# Side-chain swaps in a minibinder against a tail fiber assembly protein

The target is a tail fiber assembly protein from Enterobacteriaceae, or possibly one domain of it.

Target sequence: MTFKMSSKAQTIKIFNLRSDTNEFIGAGDAYIPQHTELPSHSTDSEPPEIPSGQIAAFEFEKAVWSLTENHRSQTVYRTDTR

Its binding site combines β-strands with neighboring loops and faces a 92-residue minibinder.

Starting binder: HASAVLEREEGKNYINYIARIRAKGINSRVQFLFKRRNGKWSLSPLAFVNISPKLVMRLNKRIMREAKKYEKKEYERFLRRMIREIAEELAQ

The two are predicted to dock like this:
């Protein structure tokens, strides 16, 4: 299932990605003009079900989703010699 | 109430501006892609995410027309004005 540019404008369901990590951050509807690629930071590939405590990130090179642990709320242990 | 962030990616022959707008619990996005061809900069057709069809039609027409009045060094100021207006409308 792969998006293709069209000579007509399209409105399609897309899956939005965080710009830095490519983490899935929600589905949306995209208006895509004629002869235009998908908007940056989106994919037409639906993510898998995401278990609690995990995130899905999209790998553009392979066009696949990866599930990993969500590390955003983890405590970072810092040592400072000052 | 609405919030907006403008992201920019620039290459030799393009500048891609992405507005991310949060209003009423909805994350919307507008892509403004400027390309240089034959020494001239122009705005490519706009892409929109999570913006109603009616508003899309009005914004696309207005912004594409107005962008022709500006040169590269004015694009960010022009877009920040447009994004403020879009965010205000989405917050209504």
């Amino acid at each position: 299932m792969t998006f293709k540019m069209s000579s007509k404008a399209q409105t399609i369901k897309i899956f939005n990605l965080r710009s830095d990590t490519n983490e899935f951050i929600g589905a949306g509807d995209a208006y895509i003009p004629q002869h235009t690629e998908l908007p940056s930071h989106s994919t037409d590939s639906e993510p898998p079900e995401i278990p609690s405590g995990q995130i899905a990130a999209f790998e553009f090179e392979k066009a696949v989703w990866s599930l990993t642990e969500n590390h955003r709320s983890q405590t970072v242990y810092r040592t400072d010699t000052r | 109430h609405a919030s907006a962030v403008l992201e920019r990616e620039e290459g030799k022959n393009y500048i891609n501006y992405i507005a991310r707008i949060r209003a009423k619990g909805i994350n919307s996005r507008v892509q403004f892609l400027f390309k240089r061809r034959n020494g001239k900069w122009s705005l490519s057709p706009l892409a929109f995410v999570n913006i109603s069809p009616k508003l899309v039609m009005r914004l696309n027409k207005r912004i594409m027309r107005e962008a022709k009045k500006y040169e590269k060094k004015e694009y960010e100021r022009f877009l920040r004005r447009m994004i403020r207006e879009i965010a205000e409308e989405l917050a209504q």

The structures are computed, and every binding outcome is inferred from them without measurement. Each design is compared with the reference, the best binder so far. Swaps always name binder residues.

## 1. p.Asn16Asp

Binder Asn16, in strand 2, hydrogen-bonds to target Ser40. The likely effect of p.Asn16Asp is that predicted binding gets much weaker. No reliable complex emerges. Aspartate keeps the shape but adds a charge and loses a hydrogen-bond donor, so the neutral amide may matter here.

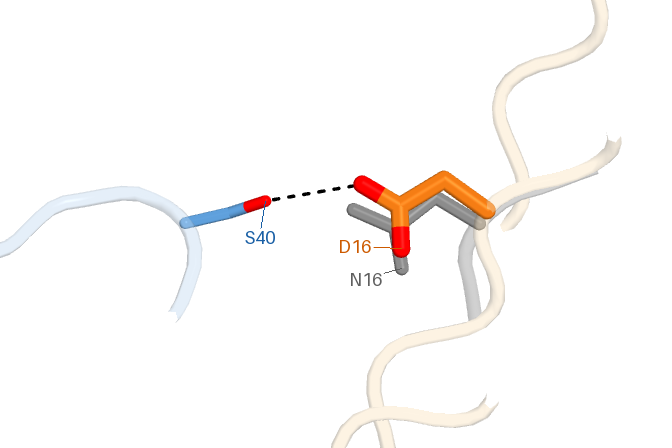
Binder p.Asn16Asp beside target Ser40, with the old side chain gray, the new one orange and the target blue. Dashes in these pictures mark polar contacts in a single prediction; a bond that most other predictions lack is treated as absent in the text.

## 2. p.Val49Lys

In strand 5, binder Val49 rests against target Ile14 and Ala30. With p.Val49Lys, the binder is predicted to hold the target far more loosely. Its placement becomes uncertain, plausibly because a long, charged side chain suits this nonpolar patch poorly.

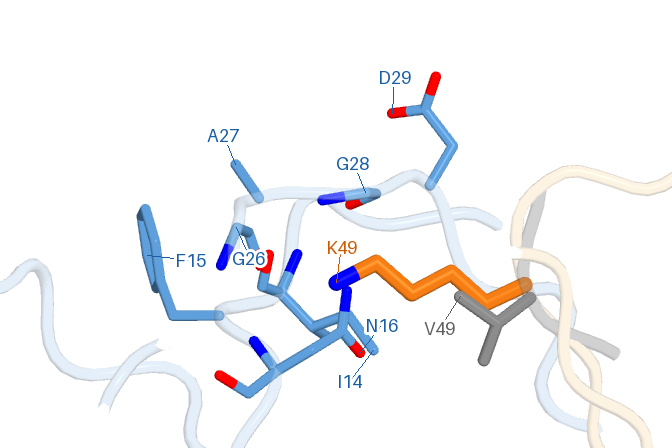
Binder p.Val49Lys, overlaid on the reference pose, near target Ile14, Ala27 and Gly28.

## 3. p.Glu9Ser + p.Asn16His + p.Arg20Thr

Binder Glu9, in strand 1, hydrogen-bonds to target His41, as binder Asn16 does to target Ser40. Binder Arg20, in strand 2, grazes target Leu17, Ser19, Ile25 and His41. The predicted consequence is greatly weakened binding. The model settles on no clear arrangement. Disturbing two hydrogen bonds to one loop may be responsible, though no swap is isolated.

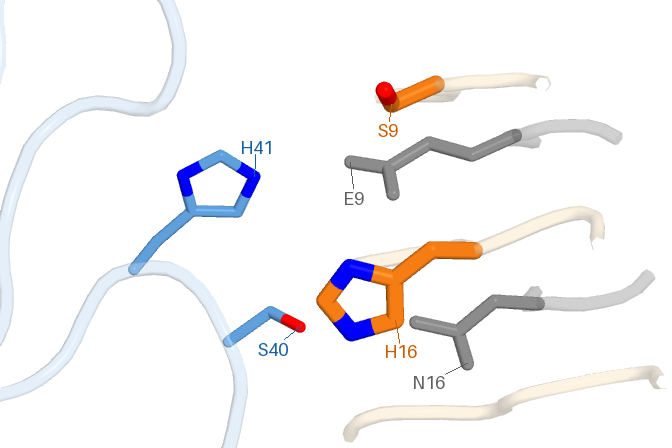
Binder p.Glu9Ser + p.Asn16His with target Ser40 and His41.

## 4. p.Glu9Gln + p.Asn16Val + p.Asn50Ser

The same partners of target His41 and Ser40 change, along with binder loop residue Asn50, which hydrogen-bonds to the backbone of target Asp29. The likely effect is that modelled binding gets much weaker. New contacts cannot be assigned reliably. Valine's side chain cannot hydrogen-bond to target Ser40, which is one possible cause among several.

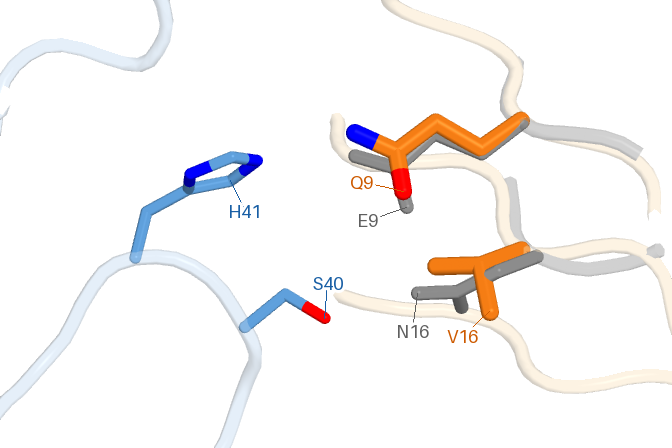
Binder p.Glu9Gln + p.Asn16Val, overlaid on the reference pose, with target Ser40 and His41.

## 5. p.Val56Ala

Binder Val56, in helix 1, leans on target Tyr31. With p.Val56Ala, the binder is predicted to grip the target far more tightly. Alanine keeps the contact, and binder Pro53 and Met57 join it at the ring, while binder Val49 loses target Ala30. In this background, a smaller side chain may let the helix settle closer. This design becomes the reference.

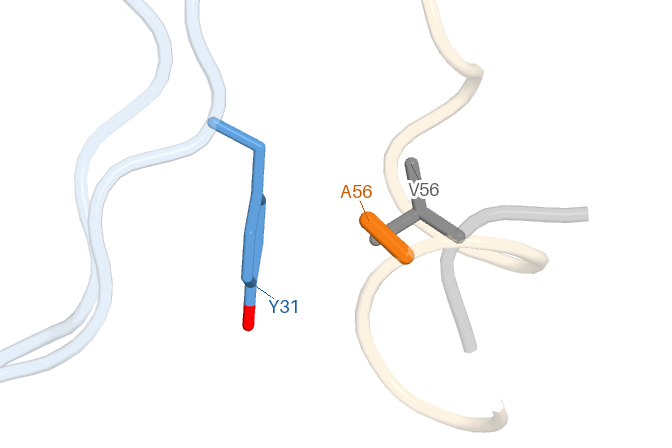
Binder p.Val56Ala beside target Tyr31.

## 6. p.Ala47Val

Binder Ala47, in strand 5, lies against target Pro39. The computed consequence of p.Ala47Val is strengthened binding. Valine retains that contact and probably covers the nonpolar proline ring more fully. Binder Glu9, Gln31 and Val49 gain packing against target His41, Pro39 and Gly28, respectively, although Val49 leaves target Pro39. The swap is carried forward.

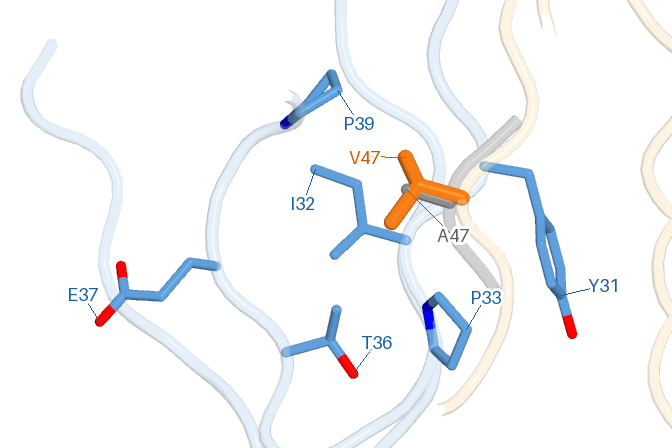
Binder p.Ala47Val among target Tyr31, Pro33, Thr36 and Pro39.

## 7. p.Gln31Asp

In strand 3, binder Gln31 sits against target Pro39 and hydrogen-bonds to the backbone and side chain of target Ser40. The likely effect of p.Gln31Asp is that predicted binding gets weaker. Aspartate only brushes both residues. It appears too short to keep those bonds, a loss that seems uncompensated in this background.

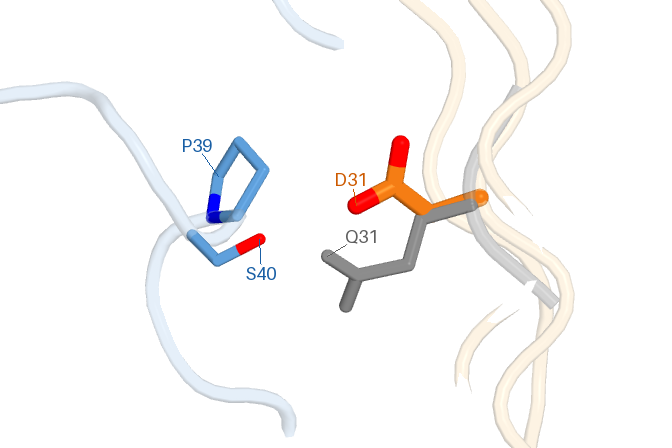
Binder p.Gln31Asp with target Pro39 and Ser40.

## 8. p.Gln31Arg + p.Val47Ala + p.Met57Glu

Binder Gln31 and Val47 share target Pro39, with Gln31 also bonding to target Ser40. Binder Met57, in helix 1, meets target Tyr31. This variant is expected to bind far more loosely. It has no dependable bound geometry. Reduced nonpolar cover and two new charges could each contribute.

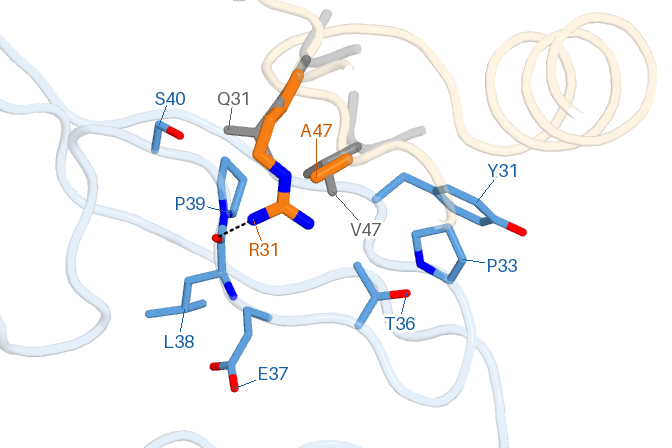
Binder p.Gln31Arg + p.Val47Ala near target Tyr31, Pro39 and Ser40.

## 9. p.Ile18Leu + p.Leu46Phe + p.Ala56Ile

Binder Ile18, in strand 2, skims target Ser40 and His41, and binder loop residue Leu46 skims target Tyr31 and Pro33. Binder Ala56 rests on target Tyr31. The predicted consequence is greatly weakened binding. Binder Leu18 now presses against target Ser40 and binder Ile56 keeps the tyrosine contact, but binder Pro53 and Met57 lose theirs. Isoleucine may crowd them away, although the other swaps could also be responsible.

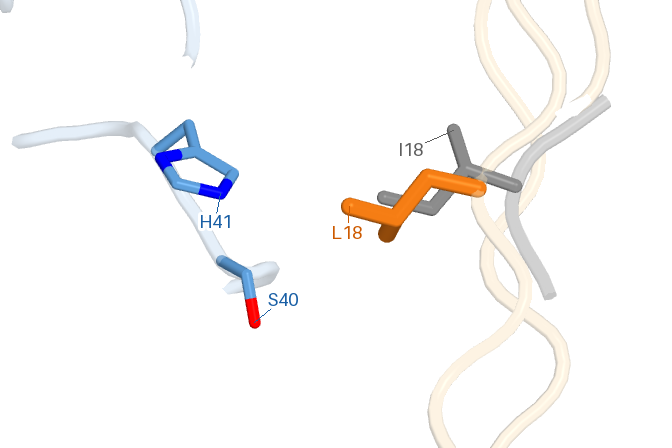
Binder p.Ile18Leu with target Ser40 and His41.

## 10. p.Glu9Gly

Binder Glu9 both hydrogen-bonds to and lies against target His41. The likely effect of p.Glu9Gly is that computed binding gets weaker. Glycine makes no lasting contact, and binder Arg29 loses its bond to the backbone of target Ser40. The glutamate may therefore help hold the binder against this loop.

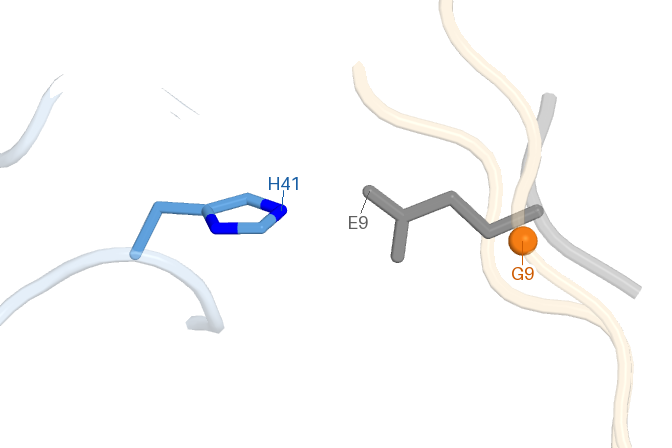
Binder p.Glu9Gly beside target His41.

## 11. p.Arg29Glu + p.Gln31Lys + p.Leu46Phe

Binder Arg29, in strand 3, hydrogen-bonds to target Asn16 and the target Ser40 backbone. Binder Gln31 engages target Pro39 and Ser40, while binder Leu46 grazes target Tyr31 and Pro33. With these swaps, the binder is predicted to attach far more loosely. No trustworthy placement results. Glutamate cannot replace arginine as a hydrogen-bond donor, which may explain part of the loss.

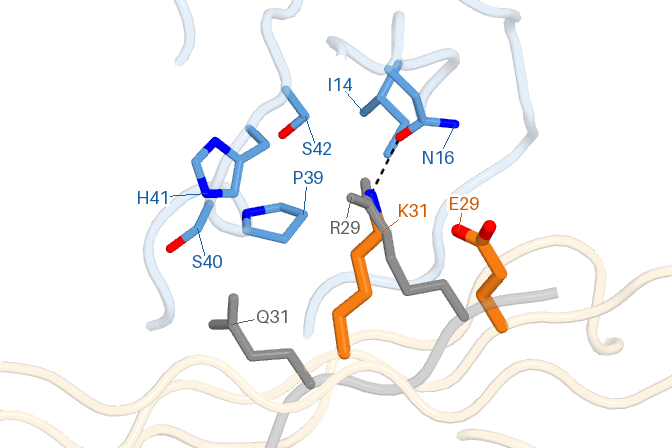
Binder p.Arg29Glu + p.Gln31Lys near target Asn16, Pro39, Ser40 and His41.

## 12. p.Gln31Trp

Binder Gln31, the partner of target Pro39 and Ser40, becomes a large aromatic residue. The predicted consequence is roughly preserved binding. Tryptophan keeps the proline packing and the serine hydrogen bonds. However, binder Arg29 loses its bonds to target Asn16 and Ser40, and binder Val49 loses target Ile14. The larger ring may offset these losses. The reference stays unchanged.

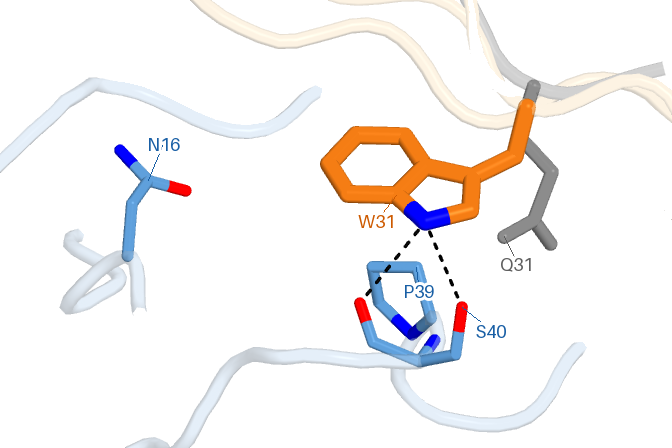
Binder p.Gln31Trp with target Asn16, Pro39 and Ser40.

## 13. p.Gln31Asp + p.Ala56Val + p.Ile83Thr

Binder Gln31 contacts target Pro39 and Ser40, and binder Ala56 contacts target Tyr31. Binder Ile83, in helix 2, has no persistent target partner. This variant is predicted to bind more tightly.

Binder Asp31 makes only marginal contact, and binder Val56 stays on target Tyr31 as binder Pro53 leaves it. Binder Glu7 and Arg20 gain hydrogen bonds to target Ser19, and Arg20 also bonds to the target Leu17 backbone. These bonds may outweigh the losses. Still, binder Asp31 and Val56 each fare worse than their alternatives in earlier comparisons, and the contacts do not reveal which swap drives the gain. All three are carried forward.

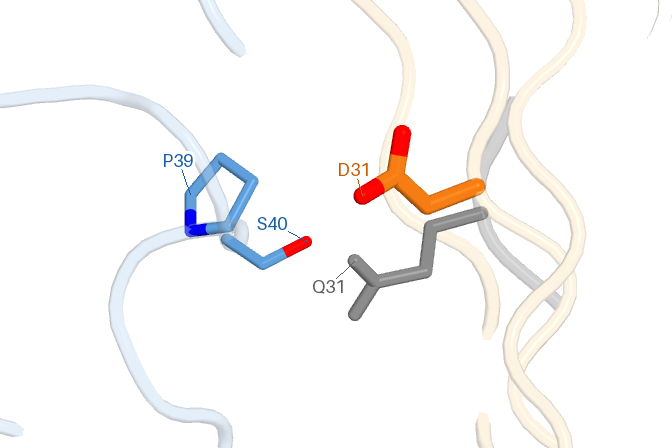
Binder p.Gln31Asp beside target Pro39 and Ser40.

## 14. p.Leu46Ile + p.Val49Arg + p.Val56Ala

Binder Leu46 lightly touches target Tyr31 and Pro33, binder Val49 covers target Gly28 and Ala30, and binder Val56 meets target Tyr31. The likely effect is that predicted binding gets much weaker. The complex cannot be modelled with confidence. As in design 2, a long, positive side chain at binder position 49 is a plausible cause, though here it is not isolated.

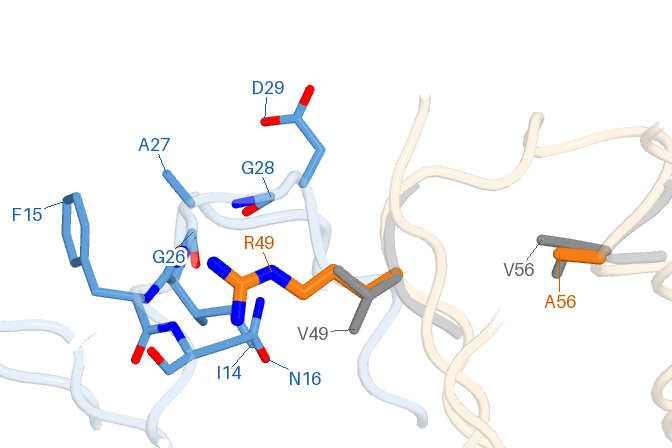
Binder p.Val49Arg + p.Val56Ala, overlaid on the reference pose, with target Ile14, Gly28 and Asp29.

## 15. p.Arg29Phe

Binder Arg29 now hydrogen-bonds to target Asn16 and the backbone of target Ser40 and His41. With p.Arg29Phe, the binder is expected to hold the target far more loosely. Phenylalanine merely rests against target Asn16, and binder Arg20 loses its bond to target Ser19. Aromatic bulk apparently cannot stand in for arginine's hydrogen-bond donors.

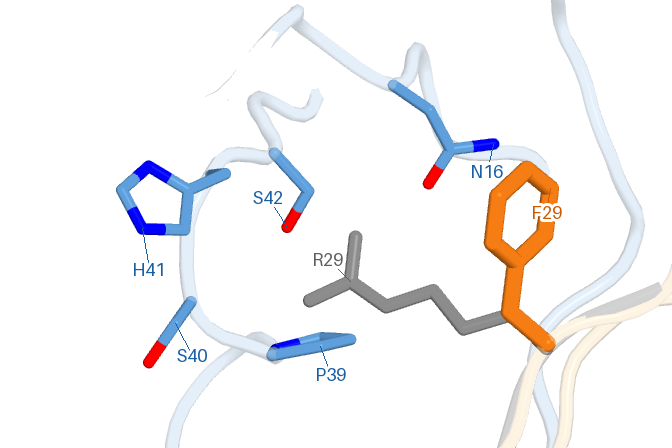
Binder p.Arg29Phe near target Asn16, Ser40 and His41.

## 16. p.Asp31Pro + p.Met57Phe + p.Asn60Gln

Binder Asp31 brushes target Pro39 and Ser40. In helix 1, binder Met57 lies against target Tyr31, which binder Asn60 only grazes. The computed consequence is greatly weakened binding. Binder Pro31 and Gln60 make glancing contacts, and binder Phe57 has no stable partner. Binder Arg20 loses its bond to target Ser19, and binder Val49 loses target Gly28 and Ala30. Proline may distort strand 3 and phenylalanine may fit less well than flexible methionine, but these effects cannot be separated.

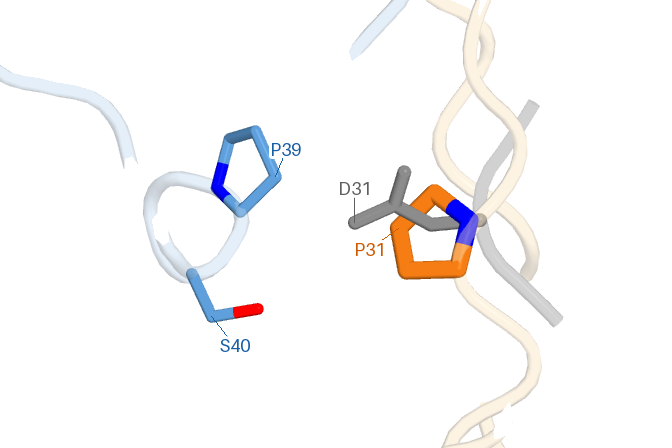
Binder p.Asp31Pro with target Pro39 and Ser40.

## The selected binder and the target's preferences

Design 13 is the best overall, with far stronger predicted binding than the start and a confidently modelled interface. Its net change is p.Gln31Asp + p.Ala47Val + p.Ile83Thr, since binder position 56 returns to valine.

Final binder: HASAVLEREEGKNYINYIARIRAKGINSRVDFLFKRRNGKWSLSPLVFVNISPKLVMRLNKRIMREAKKYEKKEYERFLRRMTREIAEELAQ

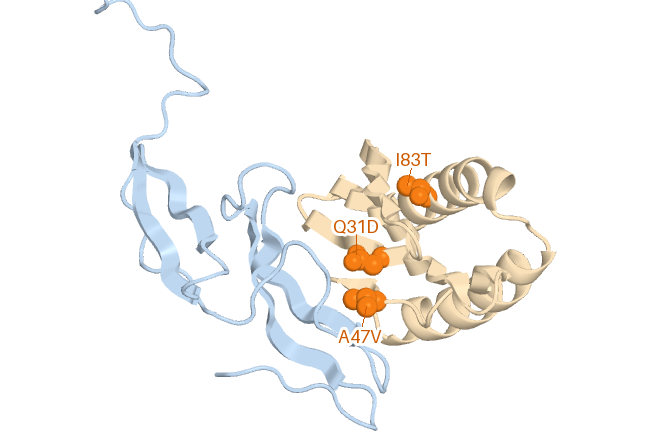
The whole final complex, with the target pale blue, the binder pale orange and side chains that differ from the start as orange spheres.

The predictions favor an interface with a polar part and a largely nonpolar part. In the polar part, binder Glu9 and Asn16 hydrogen-bond to target His41 and Ser40, while binder Glu7 and Arg20 engage target Ser19. Binder position 29 favors a long hydrogen-bond donor, arginine, which bridges target Asn16 and the backbone of target Ser40 and His41.

In the other part, binder Phe48 and Asn50 pair backbone to backbone with target Tyr31 and Asp29. Compact nonpolar side chains suit the adjoining positions, with binder Val47 on target Pro39 and binder Val49 over target Gly28 and Ala30. Binder Pro45 covers target Pro33, and binder Phe48, Val56 and Met57 surround target Tyr31. Depending on the background, binder position 56 accepts alanine or valine, and binder position 31 accepts glutamine, tryptophan or aspartate.

On the binder, the predictions disfavor aspartate at 16, lysine at 49, glycine at 9 and phenylalanine at 29. Evidence from combined swaps also argues, less firmly, against arginine at 49, isoleucine at 56, proline at 31 and replacing Met57.